Designing an antibody against a Bacillus DUF2187 protein

An arginine on one of the target's strands is the landmark of this site, with valines, a phenylalanine and several acidic residues around it. The target is a DUF2187 domain-containing protein from the Bacillus cereus group, and the binder is an antibody Fv.

Target sequence: MDHNTKVKLGDYVQFLYRKNSNLQLTGFVVNILQNTIVVDITEMVDIEVDDVRQVVKHGYYNKVVPTQIKNNAS

Starting design: VH: QVQLQQPGAELVKPGTSMKLSCKASGYTFTNYRMHWVKQRPGQGLEWIGMIIPQFGITKYNENFKSKATLTVDKSSSTAYMQFSSLTSEDSAVYYCVRTLSGLPSDDYAFAYWGQGTTLTVSS VL: DIVLTQSPASLAVSLGQRATISCRASESLLFLDTNQLHWYQQKPGQPPKLLIFRASTLESGIPVRFSGSGSRTDFTLTINPVEADDVATYYCHQDLRYPSTFGSGTKLEIK

Predicted complex (target, then binder):
Amino acid sequence: MDHNTKVKLGDYVQFLYRKNSNLQLTGFVVNILQNTIVVDITEMVDIEVDDVRQVVKHGYYNKVVPTQIKNNAS
Amino acid sequence: QVQLQQPGAELVKPGTSMKLSCKASGYTFTNYRMHWVKQRPGQGLEWIGMIIPQFGITKYNENFKSKATLTVDKSSSTAYMQFSSLTSEDSAVYYCVRTLSGLPSDDYAFAYWGQGTTLTVSS
Amino acid sequence: DIVLTQSPASLAVSLGQRATISCRASESLLFLDTNQLHWYQQKPGQPPKLLIFRASTLESGIPVRFSGSGSRTDFTLTINPVEADDVATYYCHQDLRYPSTFGSGTKLEIK
């Protein structure tokens, strides 16, 4: 299975940064493609990643709940 | 229908701080990012930063991190930029700008601009 | 920071002719299959106005004589035919990476 069919636009996801697997990124889904999703990571603070968007393959992210993100991001 | 209302002009003395306003109407304020852009007379455009009104989350151009603070008042659909310790280099037109599409879309082009506030810092 | 270099800094074009404005990025603006480059028109005393987004998509209400092309690092705004209403300064802009940046502008005049 090459995708997570339950994710939708605006969902929050967590995933490992492709260029540094020690860095976990959190963002919200702005596009869903056949093999990947596009995630906006603008809400991340105190990181040295300047990209507005990340591409993540299906199977490489976990959906998180908004209440969980709100508590963690404050 | 989308409108971003800014005061036309502000005259202030060096060393003061002040808060520029941007009153949004004609759309759901919390669904769109708000950006701020500086333009000195006869010069180009410089991105100051942005705020996500729903959460108050900000991103800044490094050149403005110590100069500007972005906030919102969701109840009045108003975005603010507060300056610390103004100098003559801060004299410019300041625009607030809304993106083309609302979240969670990925269309972030700068579609709607305020008329700009001309800030003059003069001793 | 991504630097956008516009050329020429100014140009004069006869009414009815073609104007071509270049924007070169210091790194590729391609994200998947779309380019994160936008074009704006600014007339004196007015805020910038969005013309084209994602390199080639015409904004609603903008005349079809404006078009955008290019990919990765090399982009072109074309105005054909040029009309008197087109006298303005034109800026390119990228939203691929923070800080978001603009080109230095190209001033268009009628000769």

Heavy-chain residues carry H:, light-chain residues L:, and target residues no prefix. Numbering runs sequentially along each chain. All structures and binding effects here are computed, not measured. Each mutant is compared with the working design, the best so far, which carries on unless replaced.

Problem: How would L:F31->Y change the binder's engagement with the target?

Solution: It is predicted to weaken engagement greatly. In CDR-L1, the phenylalanine rests against V38, R53 and V55, but the mutant cannot be placed reliably. Tyrosine adds only a hydroxyl, which suggests this largely nonpolar spot lacks room or a partner for one.

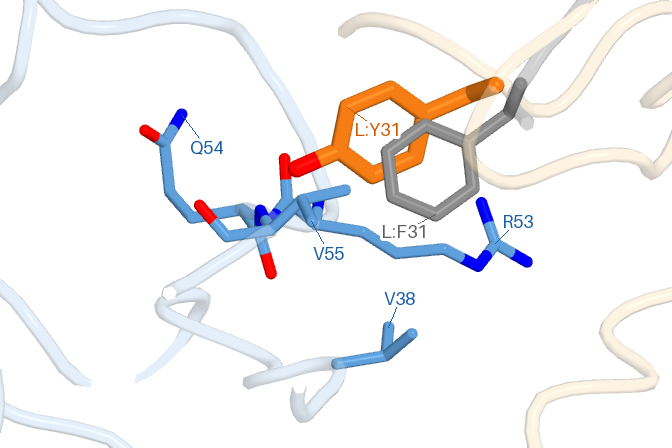
L:F31->Y laid onto the earlier pose near V38, R53 and V55, with the old side chain gray, the new one orange and target residues blue. Here and below, any dashes link polar atoms that lie close in one sampled model; the text follows the consensus of the predictions, so the two can differ.

Problem: Does L:Y98->E make this binder a better binder?

Solution: No, a far worse one, by prediction. This CDR-L3 tyrosine lies against T42 and V52, hydrogen-bonds to T42, and pairs its backbone with that of D50. No dependable complex emerges with glutamate, which probably suffers from losing the ring and bringing negative charge to an acidic neighborhood.

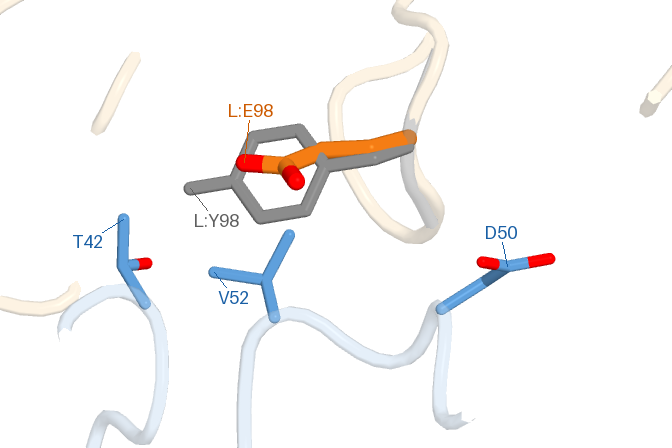
L:Y98->E laid onto the earlier pose, with T42, D50 and V52.

Problem: Is this binder improved by H:P104->N?

Solution: It appears not; predicted binding worsens sharply. The CDR-H3 proline covers L9, G10 and F28, whereas the mutant's position on the target is uncertain. A polar amide is likely a poor match for that greasy patch.

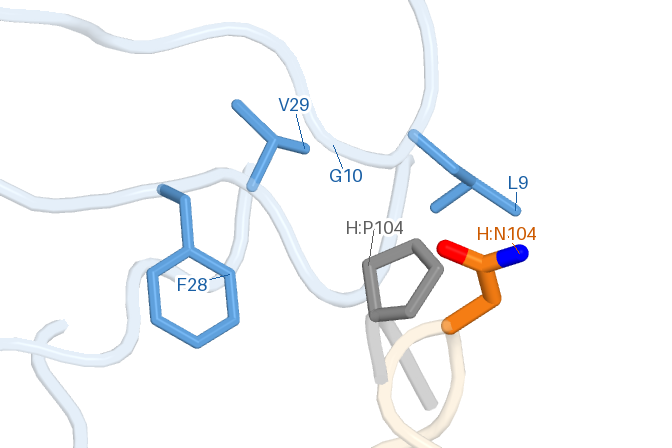
H:P104->N beside L9, G10 and F28.

Problem: H:P104->M: keep or toss, binding-wise?

Solution: Either. Predicted binding is about the same, so proline stays. Methionine retains L9 but lets go of G10 and F28. Elsewhere H:I52 gains F28, while H:L103 loses it and H:R33 loses its contact with T42. A flexible nonpolar chain seems acceptable here, with gains and losses balancing.

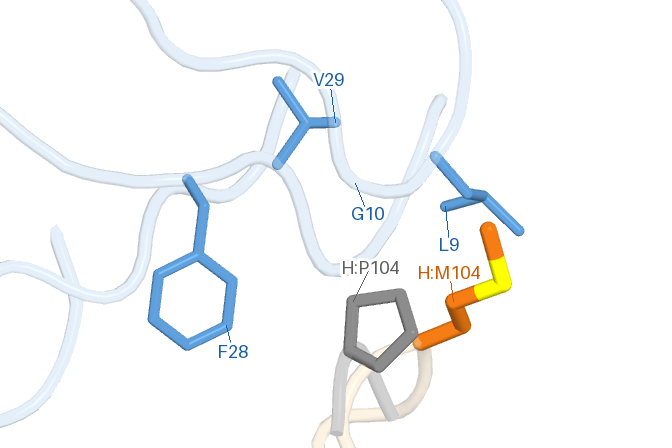
H:P104->M beside L9, G10 and F28.

Problem: Predict the direction in which L:S100->W shifts affinity for the target.

Solution: Upward; modelled affinity rises, and this mutant becomes the working design. The CDR-L3 serine makes no lasting contact, but tryptophan reaches V52. H:D106 also settles against R53 and forms a salt bridge with it. Both the added nonpolar contact and the charge pair may contribute.

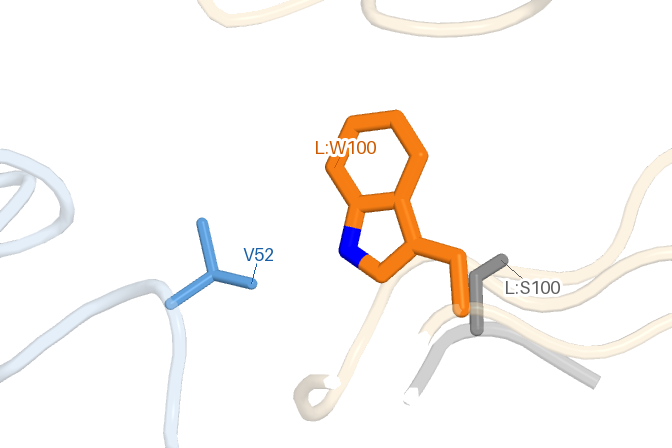
L:S100->W with the target's V52.

Problem: How would H:Y108->F change the binder's engagement with the target?

Solution: Predicted engagement weakens greatly. This CDR-H3 tyrosine leans on V52 and R53 and hydrogen-bonds to D40. Phenylalanine removes only the hydroxyl, yet leaves no trustworthy binding arrangement, which points to the bond with D40 as an anchor.

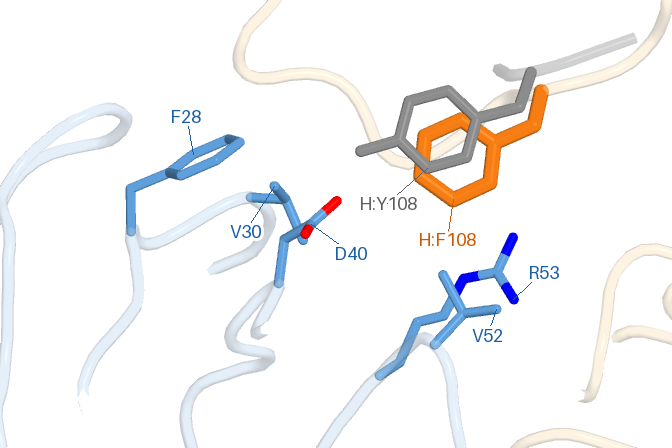
H:Y108->F among D40, V52 and R53.

Problem: Does L:L32->M make this binder a better binder?

Solution: No, it is predicted to be a worse one. The CDR-L1 leucine touches V55, and methionine touches both V55 and the target's L33. The contacts alone do not explain the decline, though ordering a more flexible chain may cost more than the extra reach returns.

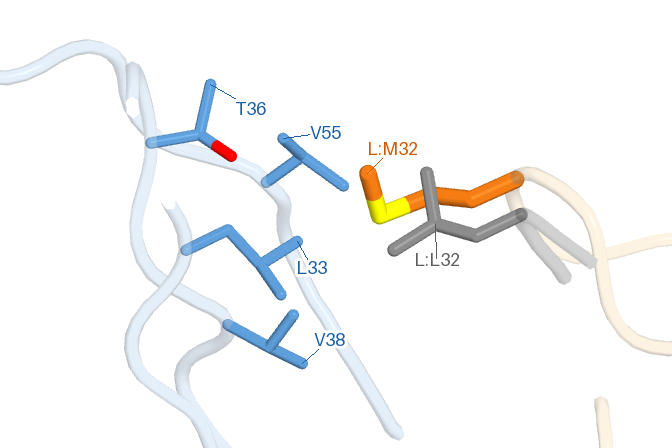
L:L32->M near the target's L33 and V55.

Problem: Is this binder improved by H:R33->N?

Solution: It appears not; computed binding is far worse. From CDR-H1, the arginine lies along F28 and T42 and forms a salt bridge with D40. The mutant has no convincing placement. Asparagine is short and neutral, so it presumably replaces neither the reach nor the charge.

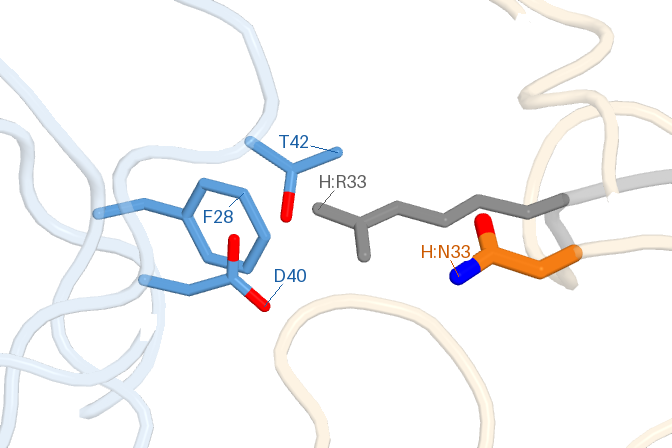
H:R33->N with F28, D40 and T42.

Problem: H:Y108->V: keep or toss, binding-wise?

Solution: Toss; predicted binding falls steeply. Valine only grazes R53, giving up the tyrosine's contact with V52 and its hydrogen bond to D40, and H:R33 slips off T42. Together with the phenylalanine mutant, this suggests that nonpolar character alone is insufficient here.

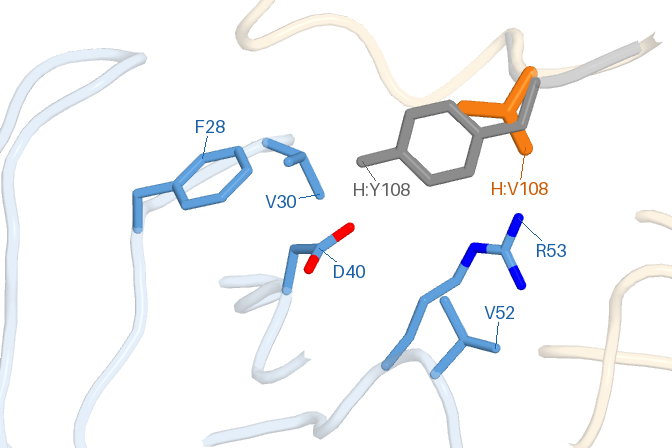
H:Y108->V among D40, V52 and R53.

Problem: Predict the direction in which L:F31->W shifts affinity for the target.

Solution: Downward; modelled affinity drops a long way. Phenylalanine's fit against V38, R53 and V55 gives way to an unreliable complex. Tryptophan and tyrosine both add bulk and a polar group, and either feature could be what this spot resists.

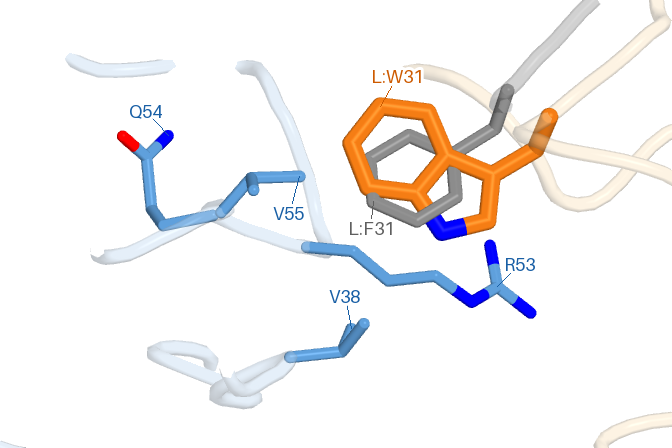
L:F31->W near V38, R53 and V55.

Problem: How would H:D106->W change the binder's engagement with the target?

Solution: It weakens predicted engagement. At this CDR-H3 position, tryptophan preserves the contacts with V30 and R53 and the backbone hydrogen bond to R53. It cannot preserve aspartate's salt bridge with R53, and that loss is the likely cost.

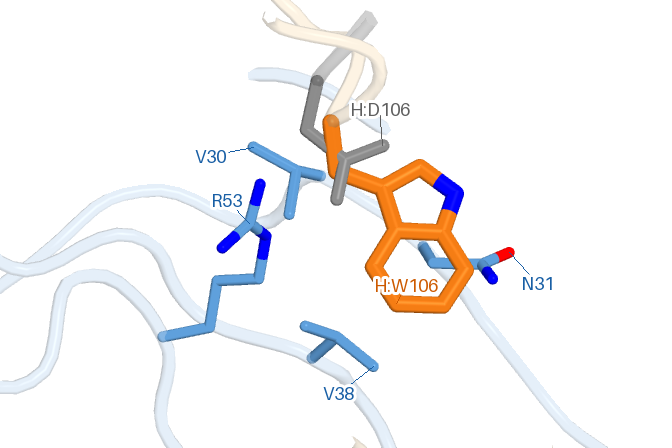
H:D106->W with V30, N31 and R53.

Problem: Does H:P104->L make this binder a better binder?

Solution: Yes, it is predicted to, and the mutation carries forward. Leucine covers L9, G10 and F28, as proline does. Around it, H:I52 moves from E43 to F28, H:I57 gains T42 as H:R33 loses it, and H:D106 trades close contact with R53 for a hydrogen bond to N31. Leucine may suit the patch by being nonpolar, unlike asparagine, and covering more of it than methionine, though the neighboring shifts could also matter.

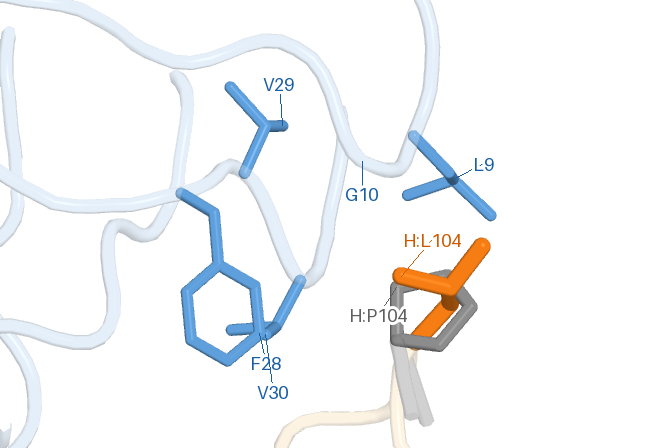
H:P104->L beside L9, G10 and F28.

Problem: Is this binder improved by H:D107->L?

Solution: It appears so; predicted binding improves, and the mutation joins the working design. Neither residue at this CDR-H3 position touches the target consistently. Elsewhere, H:K59 hydrogen-bonds to the M44 backbone, framework residue H:K65 gains a salt bridge with D46, and H:D106 no longer presses against N31. The effect looks indirect, perhaps through loop shape or reduced negative charge facing an acidic site.

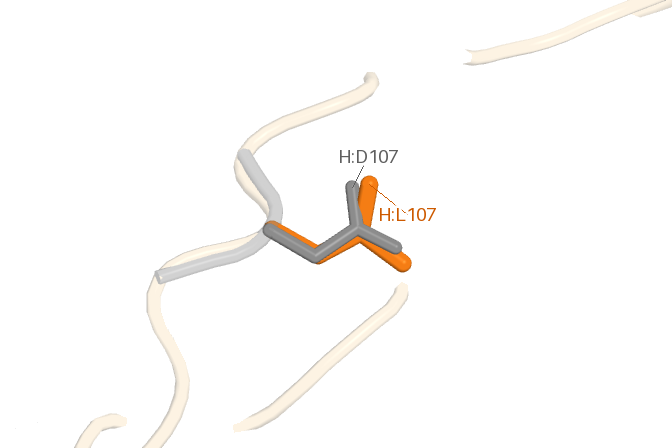
H:D107->L, with no target residue close enough to be drawn.

Problem: H:F55->I: keep or toss, binding-wise?

Solution: Either. Computed binding hardly moves, so phenylalanine stays. This CDR-H2 position exchanges contact with Y12 for I69. H:T28 meets N72 and S74, and H:T30 hydrogen-bonds to N72, but the H:K65 salt bridge with D46 disappears. The new contacts with the target's C-terminal stretch seem merely to offset the losses.

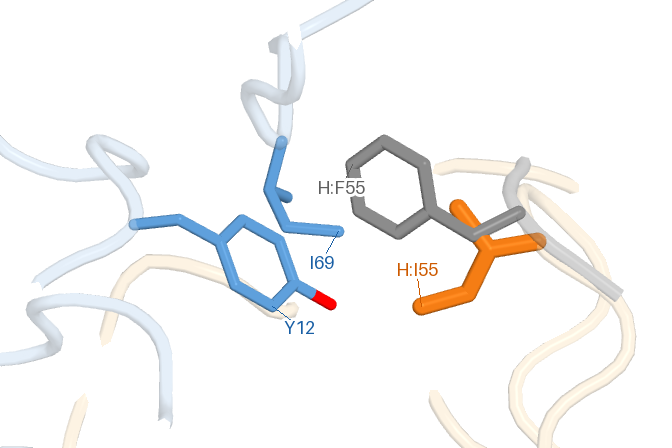
H:F55->I with Y12 and I69.

Problem: Predict the direction in which H:G56->D shifts affinity for the target.

Solution: Neither direction; modelled affinity is about unchanged, and glycine stays. Neither glycine nor aspartate makes steady target contact from this CDR-H2 position, so the added charge probably finds no useful partner.

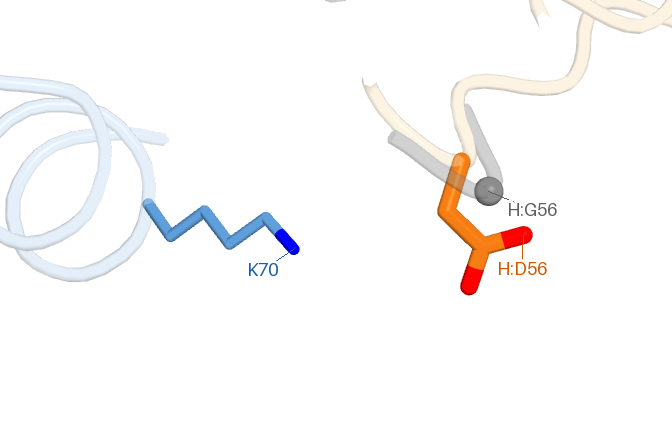
H:G56->D with the target's K70.

The best design overall combines L:S100->W, H:P104->L and H:D107->L. It is predicted to bind far better than the starting design, with a confidently modelled interface.

Final design: VH: QVQLQQPGAELVKPGTSMKLSCKASGYTFTNYRMHWVKQRPGQGLEWIGMIIPQFGITKYNENFKSKATLTVDKSSSTAYMQFSSLTSEDSAVYYCVRTLSGLLSDLYAFAYWGQGTTLTVSS VL: DIVLTQSPASLAVSLGQRATISCRASESLLFLDTNQLHWYQQKPGQPPKLLIFRASTLESGIPVRFSGSGSRTDFTLTINPVEADDVATYYCHQDLRYPWTFGSGTKLEIK

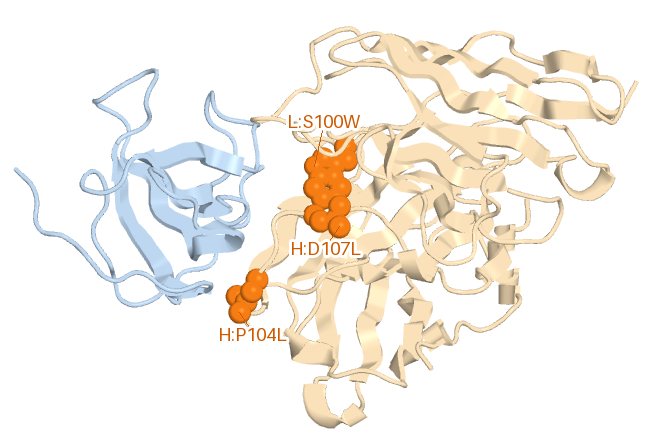
The whole final complex, with the target pale blue, the binder pale orange and side chains that differ from the start as orange spheres.

What does this target want? The predictions favor precise polar partners for D40: a long, positive arginine at H:33 and a tyrosine, hydroxyl included, at H:108. Around R53 they favor aspartate at H:106, alongside the salt bridge from L:D95, which no mutant tests. Tyrosine at L:98 serves T42 and V52, while phenylalanine at L:31 and leucine at L:32 suit the surface around V55.

The predicted gains come from nonpolar side chains: leucine at H:104 by L9, tryptophan at L:100 and leucine at H:107. The last two hold no steady target contact in the final complex and may work by shaping their surroundings. The predictions argue against enlarging L:F31, putting acid at L:98 or a polar amide at H:104, and giving up the bonds to D40 or the negative charge at H:106.